Q: A tryptophan sits in a helix of the target, a putative acetyltransferase from Bacillota, at the site where a nanobody is designed to bind. What surrounds it in this pair?

Target: MINLKEGNNKFYLGDNENDIKAEVTYINSSNNTLILNHTFVSKELRGQKIGAQLVKRVVDYARENNKKIIPQCWFADDEFKAHKEYEDVLAK

Starting nanobody: QLQLVESGGGLVQAGGSMRLSCAASRNIEDDYVGWHRQAPGKQRELVAKIFGEDTYYADSVKGRFTISRDNTKNTVYLQMNSLKVEDTAVYYCAAGPMSAVGGYWGQGTQVTVSS

The two are predicted to dock like this:
Amino acid sequence: MINLKEGNNKFYLGDNENDIKAEVTYINSSNNTLILNHTFVSKELRGQKIGAQLVKRVVDYARENNKKIIPQCWFADDEFKAHKEYEDVLAK
Amino acid sequence: QLQLVESGGGLVQAGGSMRLSCAASRNIEDDYVGWHRQAPGKQRELVAKIFGEDTYYADSVKGRFTISRDNTKNTVYLQMNSLKVEDTAVYYCAAGPMSAVGGYWGQGTQVTVSS
Repeated sequence: MINLKEGNNKFYLGDNENDIKAEVTYINSSNNTLILNHTFVSKELRGQKIGAQLVKRVVDYARENNKKIIPQCWFADDEFKAHKEYEDVLAK
Repeated sequence: QLQLVESGGGLVQAGGSMRLSCAASRNIEDDYVGWHRQAPGKQRELVAKIFGEDTYYADSVKGRFTISRDNTKNTVYLQMNSLKVEDTAVYYCAAGPMSAVGGYWGQGTQVTVSS
């Protein structure tokens, strides 16, 4: 399990926010809804399932903070389709 | 812009094998690519996806289907083994940037598995 840093409306891998190697971002849409709008994984991190772990981190965050997620980017949307256990935080 | 053309579909007996191809109009090495299928009267479902070296398979096809790519040919493949009648569907490939709202889609290729 990779150790993601927390940034401003994001989780990421990298030395700091000026050197991001992978990230997932969200927009606060309402009091309890997050729009997951961006995922990025650099070429050097491919082959480690980082994209899936980024989405999972937002799912965990939403659970911890009583939020629901709109998976706007299609990679994230497909992760929700692949993971039925994420339905507890899927926005309707 | 990105155009995708699926090929390789057709009629096959249950237990047989078939390989689908998805030829892209540009290099898709950095794209997120997925194979989807839609059986009559059902919703389109994700079958397999690939991003870099990372792959995923729906439970219904795991162990039987393999997604792969040949970046020198801008082509993604779906190798389908041990085919079942319930694999009958139109198969679509989709590709595009990971963060996009959606990808570009091919027109689909029919796969029909007979008993």

A: Every structure and binding effect described here is computed, and none is measured. With each chain numbered sequentially, rather than by an antibody scheme, that residue is the target's Trp74. The binder's Tyr32 and Ala94 lie against it, and the backbones of its Pro97 and Ala100 hydrogen-bond to it. Nearby, the binder's CDR3 meets a target strand, while CDR2 reaches the target loop around Arg46.

Q: What happens on changing the binder's tyrosine 32 to glutamate, in CDR1?

A: Predicted affinity decreases sharply. Tyr32 rests against the target's Trp74, Phe75 and Asp78 and hydrogen-bonds to Asp78, whereas the glutamate candidate cannot be placed reliably. Losing the ring and bringing an acid toward Asp78 probably both hurt.

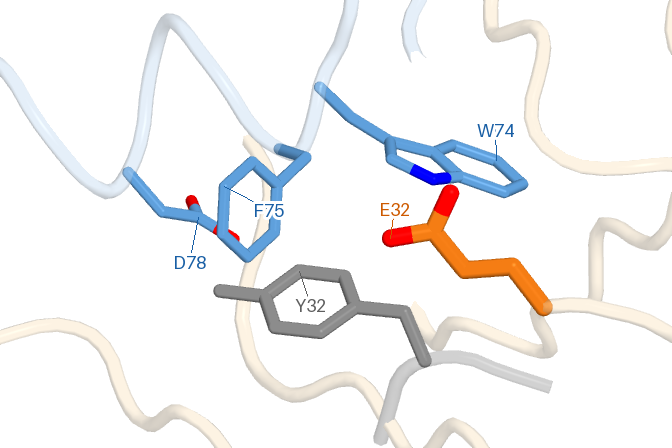
Tyrosine 32 to glutamate, with the old side chain gray, the new one orange, and the target's Trp74, Phe75 and Asp78 blue. Only one of the repeated predictions is pictured each time, with dashes for its possible hydrogen bonds; only those that persist from model to model count as bonds in the text.

Q: And glycine 52 to tyrosine, in CDR2?

A: The calculation favors it, and it becomes the parent sequence for further substitutions. Glycine only grazes the target's Arg46, but tyrosine lies against both Lys43 and Arg46, whose long side chains plausibly suit an aromatic ring. The salt bridge to Lys43 passes from the binder's Asp30 to its Glu29, and some hydrogen bonding to the target loop is lost.

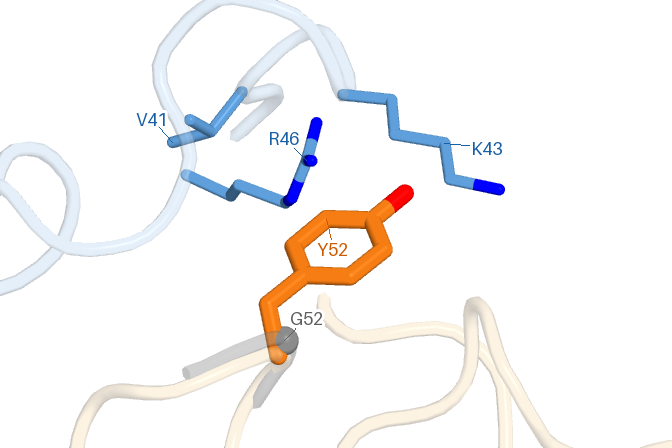
Glycine 52 to tyrosine, beside the target's Val41, Lys43 and Arg46.

Q: What about tyrosine 56 to lysine, also in CDR2?

A: This is strongly disfavored by the calculation. Lysine keeps tyrosine's contact with the target's Ala82 and adds packing and a hydrogen bond with His83, so the contacts do not explain the loss.

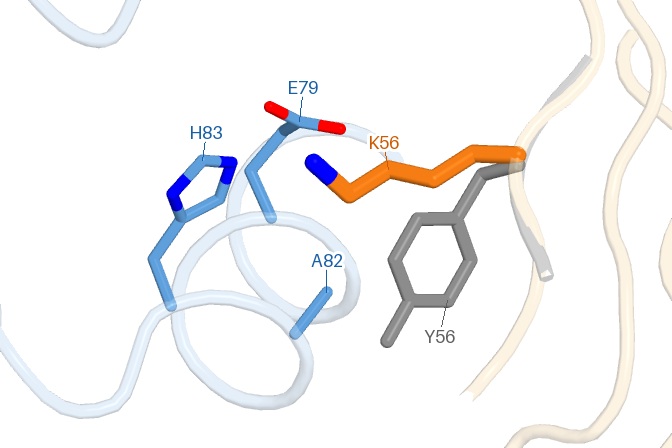
Tyrosine 56 to lysine, near the target's Glu79, Ala82 and His83.

Q: How does tyrosine 56 to phenylalanine fare?

A: Predicted affinity is about the same, and the parent sequence stays. Either ring sits against the target's Ala82, suggesting that the hydroxyl contributes little.

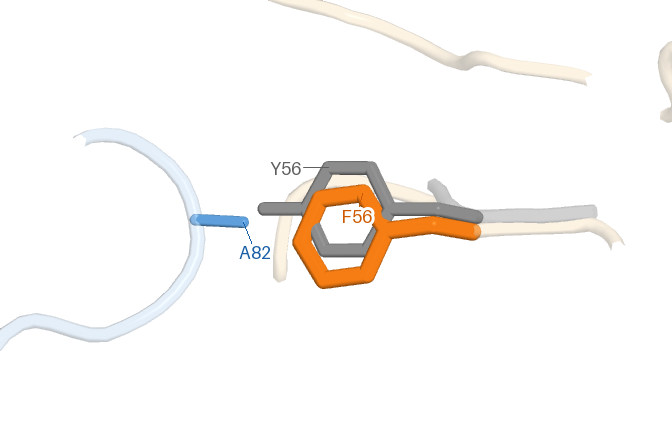
Tyrosine 56 to phenylalanine, with the target's Ala82.

Q: What does tyrosine 52 to aspartate do?

A: It brings a large decrease in predicted affinity. Aspartate still touches the target's Arg46 and gains a hydrogen bond to the Gly47 backbone, but it gives up the packing against Lys43. An acid might seem a natural partner for these basic residues, yet the ring's broad surface appears to matter more.

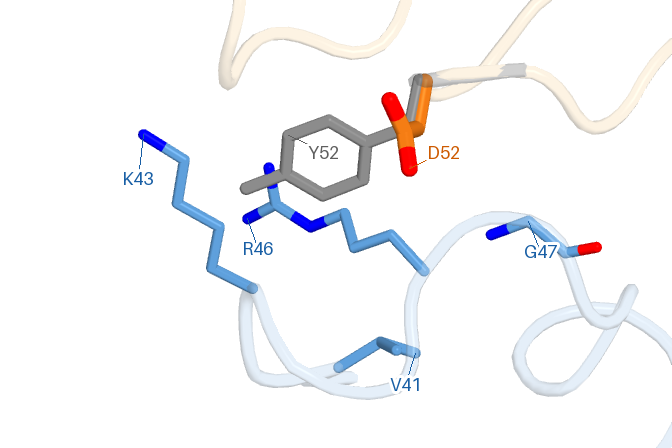
Tyrosine 52 to aspartate, among the target's Val41, Lys43, Arg46 and Gly47.

Q: In CDR3, what about methionine 98 to alanine?

A: Predicted affinity decreases. Methionine spans the target's Thr39, Phe40 and Val41 on the strand and Phe75 on the helix. Alanine reaches only Phe75, probably leaving this largely nonpolar patch underfilled.

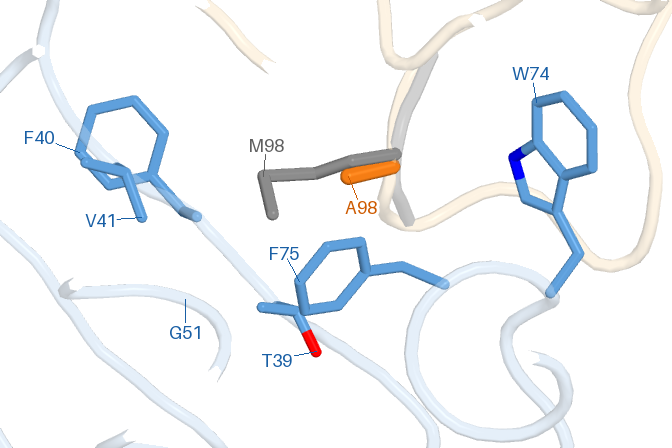
Methionine 98 to alanine, with the target's Thr39, Phe40, Val41 and Phe75.

Q: And glycine 103 to tyrosine, further along CDR3?

A: The calculation disfavors it heavily. Glycine scarcely meets the target's Trp74, while tyrosine presses against it and hydrogen-bonds to Asp77. Those gains do not account for the result; the binder's loop may need glycine's small size or backbone freedom.

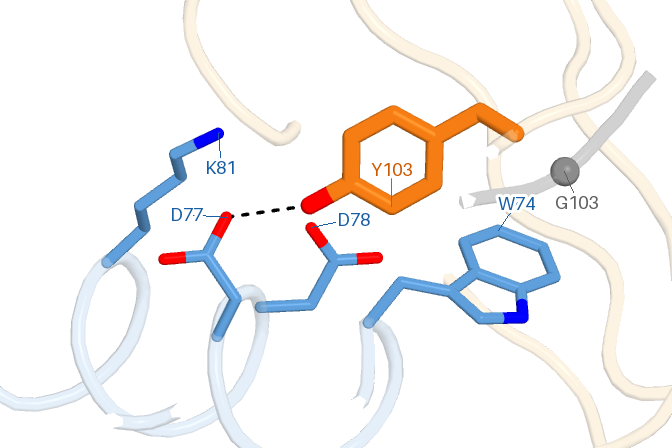
Glycine 103 to tyrosine, near the target's Trp74, Asp77, Asp78 and Lys81.

Q: How does methionine 98 to glutamine compare with the parent sequence?

A: Predicted affinity decreases steeply. Methionine's fit between the target's strand and helix gives way to a complex too uncertain to read. Glutamine is similar in length but polar, so this result and the alanine one suggest a need for both reach and hydrophobicity.

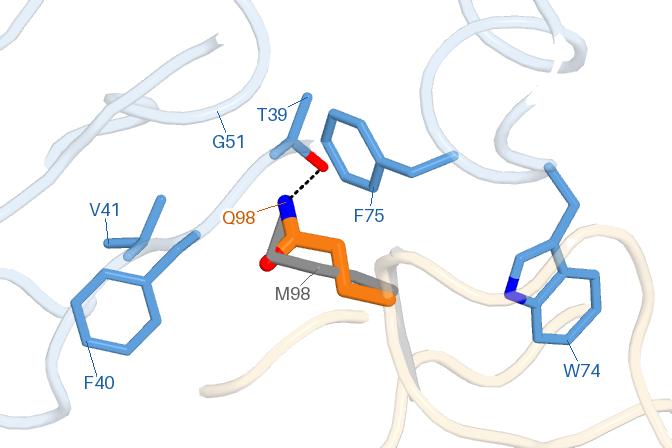
Methionine 98 to glutamine, with the target's Thr39, Phe40, Val41 and Phe75.

Q: What follows from aspartate 54 to glutamine, in CDR2?

A: That candidate is strongly disfavored by the calculation. Aspartate nestles against the target's Gly47 and Lys49 and hydrogen-bonds to the backbone of Gln48 and Lys49. Glutamine yields no dependable binding arrangement, perhaps because a short carboxylate fits this stretch of backbone better than a longer, neutral amide.

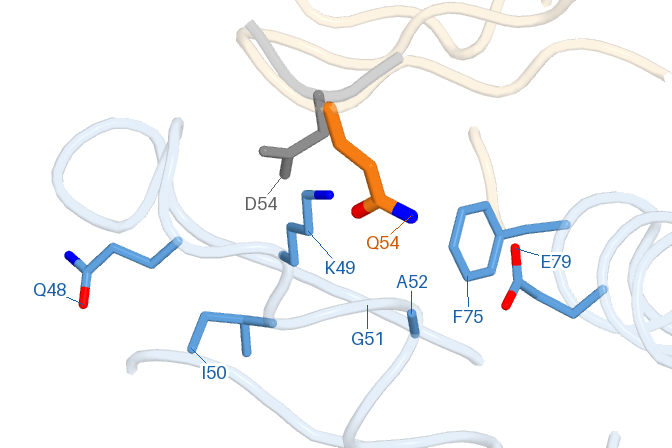
Aspartate 54 to glutamine, beside the target's Gln48, Lys49, Ile50 and Gly51.

Q: What about glycine 102 to glutamate, in CDR3?

A: Predicted affinity increases, and Glu102 joins Tyr52 in the parent sequence. Both glycine and glutamate only brush the target's Trp74, so direct contacts leave the gain unexplained.

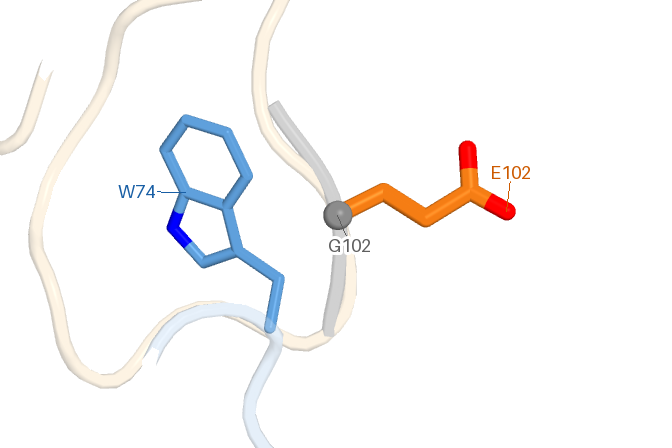
Glycine 102 to glutamate, with the target's Trp74.

Q: And tyrosine 56 to aspartate?

A: The calculation shows little preference, so tyrosine stays. Aspartate trades contact with the target's Ala82 for a hydrogen bond to His83 and sits near the like-charged Glu79. Elsewhere, the binder's Leu46 gains packing while its Ser99 loses hydrogen bonds. These changes may cancel, and a ring seems dispensable here.

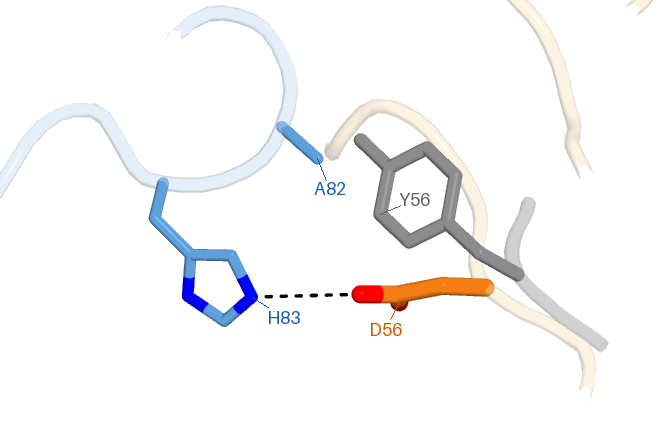
Tyrosine 56 to aspartate, near the target's Ala82 and His83.

Q: What is the effect of glycine 103 to leucine?

A: There is a large decrease in predicted affinity. Glycine lies at the fringe of the target's Trp74, and with leucine the binder's placement becomes uncertain. Since aromatic and aliphatic replacements both fare poorly, limited room or loop geometry is a reasonable inference.

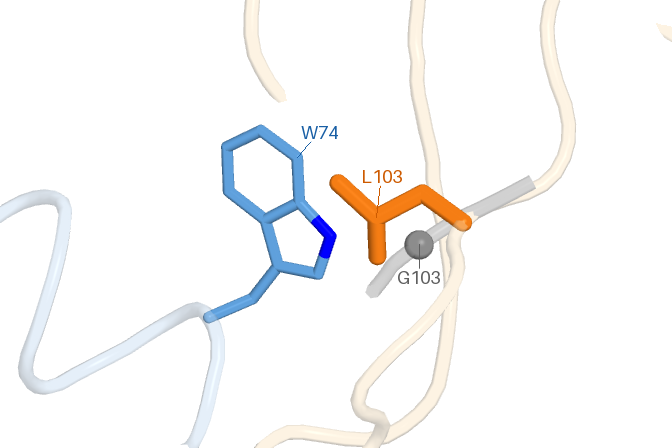
Glycine 103 to leucine, with the target's Trp74.

Q: How about valine 101 to lysine, in the same loop?

A: This substitution is favored by the calculation and enters the parent sequence. Valine only skims the target's Gln72, Cys73 and Trp74, whereas lysine settles against Gln72. Its longer, flexible side chain may be better able to reach that polar residue.

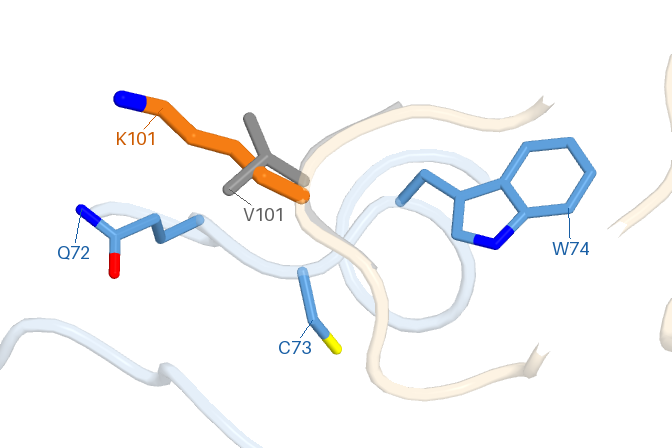
Valine 101 to lysine, beside the target's Gln72, Cys73 and Trp74.

Q: Back in CDR2, what does glutamate 53 to tyrosine do?

A: Predicted affinity decreases greatly. Both side chains lie against the target's Arg46, but only glutamate forms a salt bridge with it. The charge pairing is probably what counts, unlike at the binder's neighboring position 52.

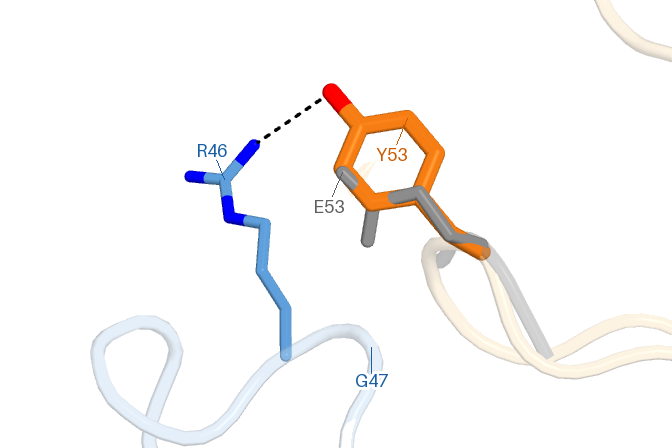
Glutamate 53 to tyrosine, with the target's Arg46 and Gly47.

Q: And tyrosine 32 to aspartate?

A: The calculation disfavors it. Aspartate still touches the target's Trp74, Phe75 and Asp78, and its backbone hydrogen-bonds to Trp74, though the binder's Pro97 loses its own bond there. Tyrosine's hydrogen bond to Asp78 is replaced by a close approach of negative charges, a likely penalty that also fits the glutamate result.

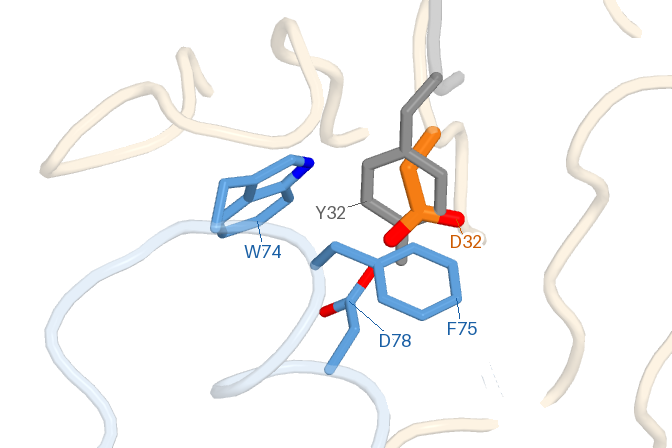
Tyrosine 32 to aspartate, with the target's Trp74, Phe75 and Asp78.

Q: What about tyrosine 32 to histidine?

A: Predicted affinity is essentially unchanged, and the parent sequence keeps tyrosine. Histidine preserves the packing against the target's Trp74, Phe75 and Asp78, as well as the hydrogen bond to Asp78. A ring that can donate a hydrogen bond appears to be the useful feature.

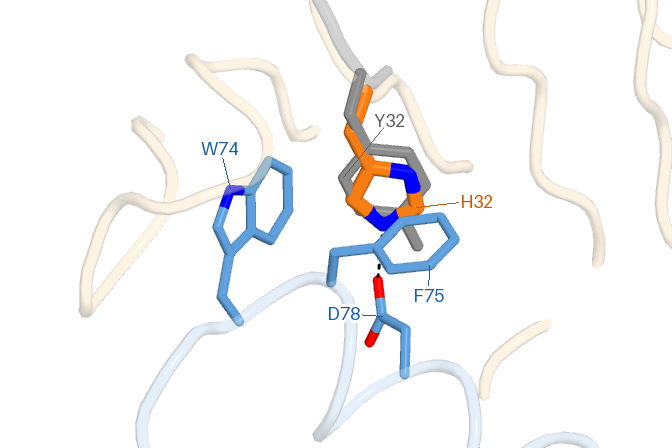
Tyrosine 32 to histidine, with the target's Trp74, Phe75 and Asp78.

Q: How does alanine 100 to tryptophan fare, in CDR3?

A: It is disfavored by the calculation. Either residue makes the same backbone-to-backbone hydrogen bond with the target's Trp74, so the contacts offer no clear cause. The large ring gains no packing and may simply be awkward to accommodate.

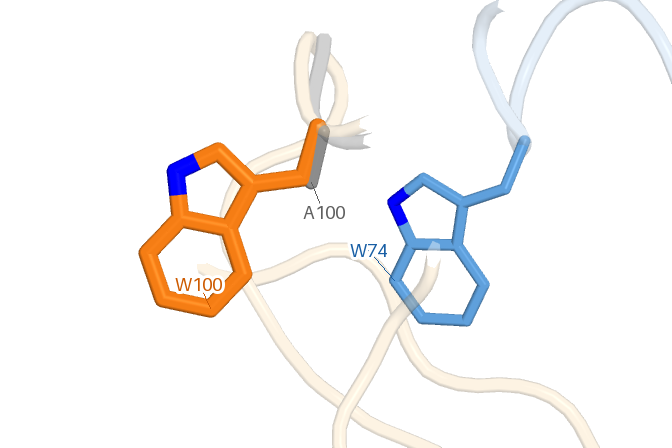
Alanine 100 to tryptophan, with the target's Trp74.

Q: Which candidate comes out best overall?

A: The one combining glycine 52 to tyrosine, glycine 102 to glutamate and valine 101 to lysine. The calculation favors it strongly over the starting nanobody, and its interface is modelled with confidence.

Its sequence is: QLQLVESGGGLVQAGGSMRLSCAASRNIEDDYVGWHRQAPGKQRELVAKIFYEDTYYADSVKGRFTISRDNTKNTVYLQMNSLKVEDTAVYYCAAGPMSAKEGYWGQGTQVTVSS

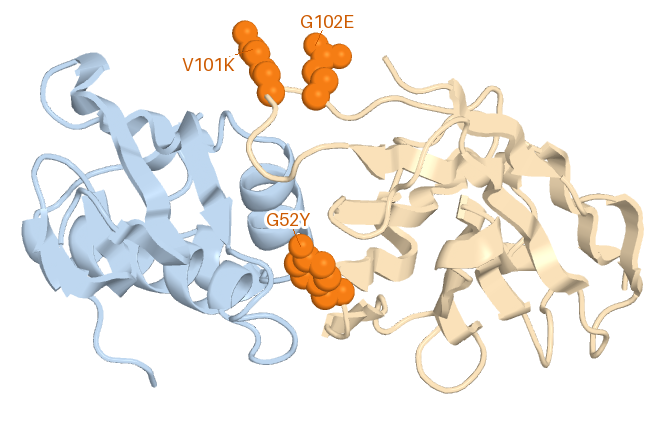
The whole final complex, with the target pale blue, the binder pale orange, and the side chains that differ from the start as orange spheres.

Q: What does this target want from a binder?

A: Around the target's Trp74, Phe75 and Asp78, the predictions favor a hydrogen-bonding ring, tyrosine or histidine, at binder position 32. They also favor the binder's long, nonpolar Met98, which bridges the target's strand and helix. Elsewhere in CDR3, they prefer the small Ala100 and Gly103, with lysine at 101 and glutamate at 102, the last for no evident structural reason.

Along the target loop from Lys43 to Lys49, adjacent binder positions call for different chemistry: an aromatic ring at 52 for packing, an acid at 53 for the salt bridge, and a short aspartate at 54 for the target's backbone. The salt bridge from the binder's Lys49 to the target's Glu79 is present in both the starting and final models, though no substitution tests it.

In the binder, the predictions argue against acids at 32, aspartate at 52, giving up the acids at 53 or 54, a short or polar residue at 98, and bulk at 100 or 103. Position 56 is more permissive, accepting tyrosine, phenylalanine or aspartate, but lysine there sharply lowers predicted affinity.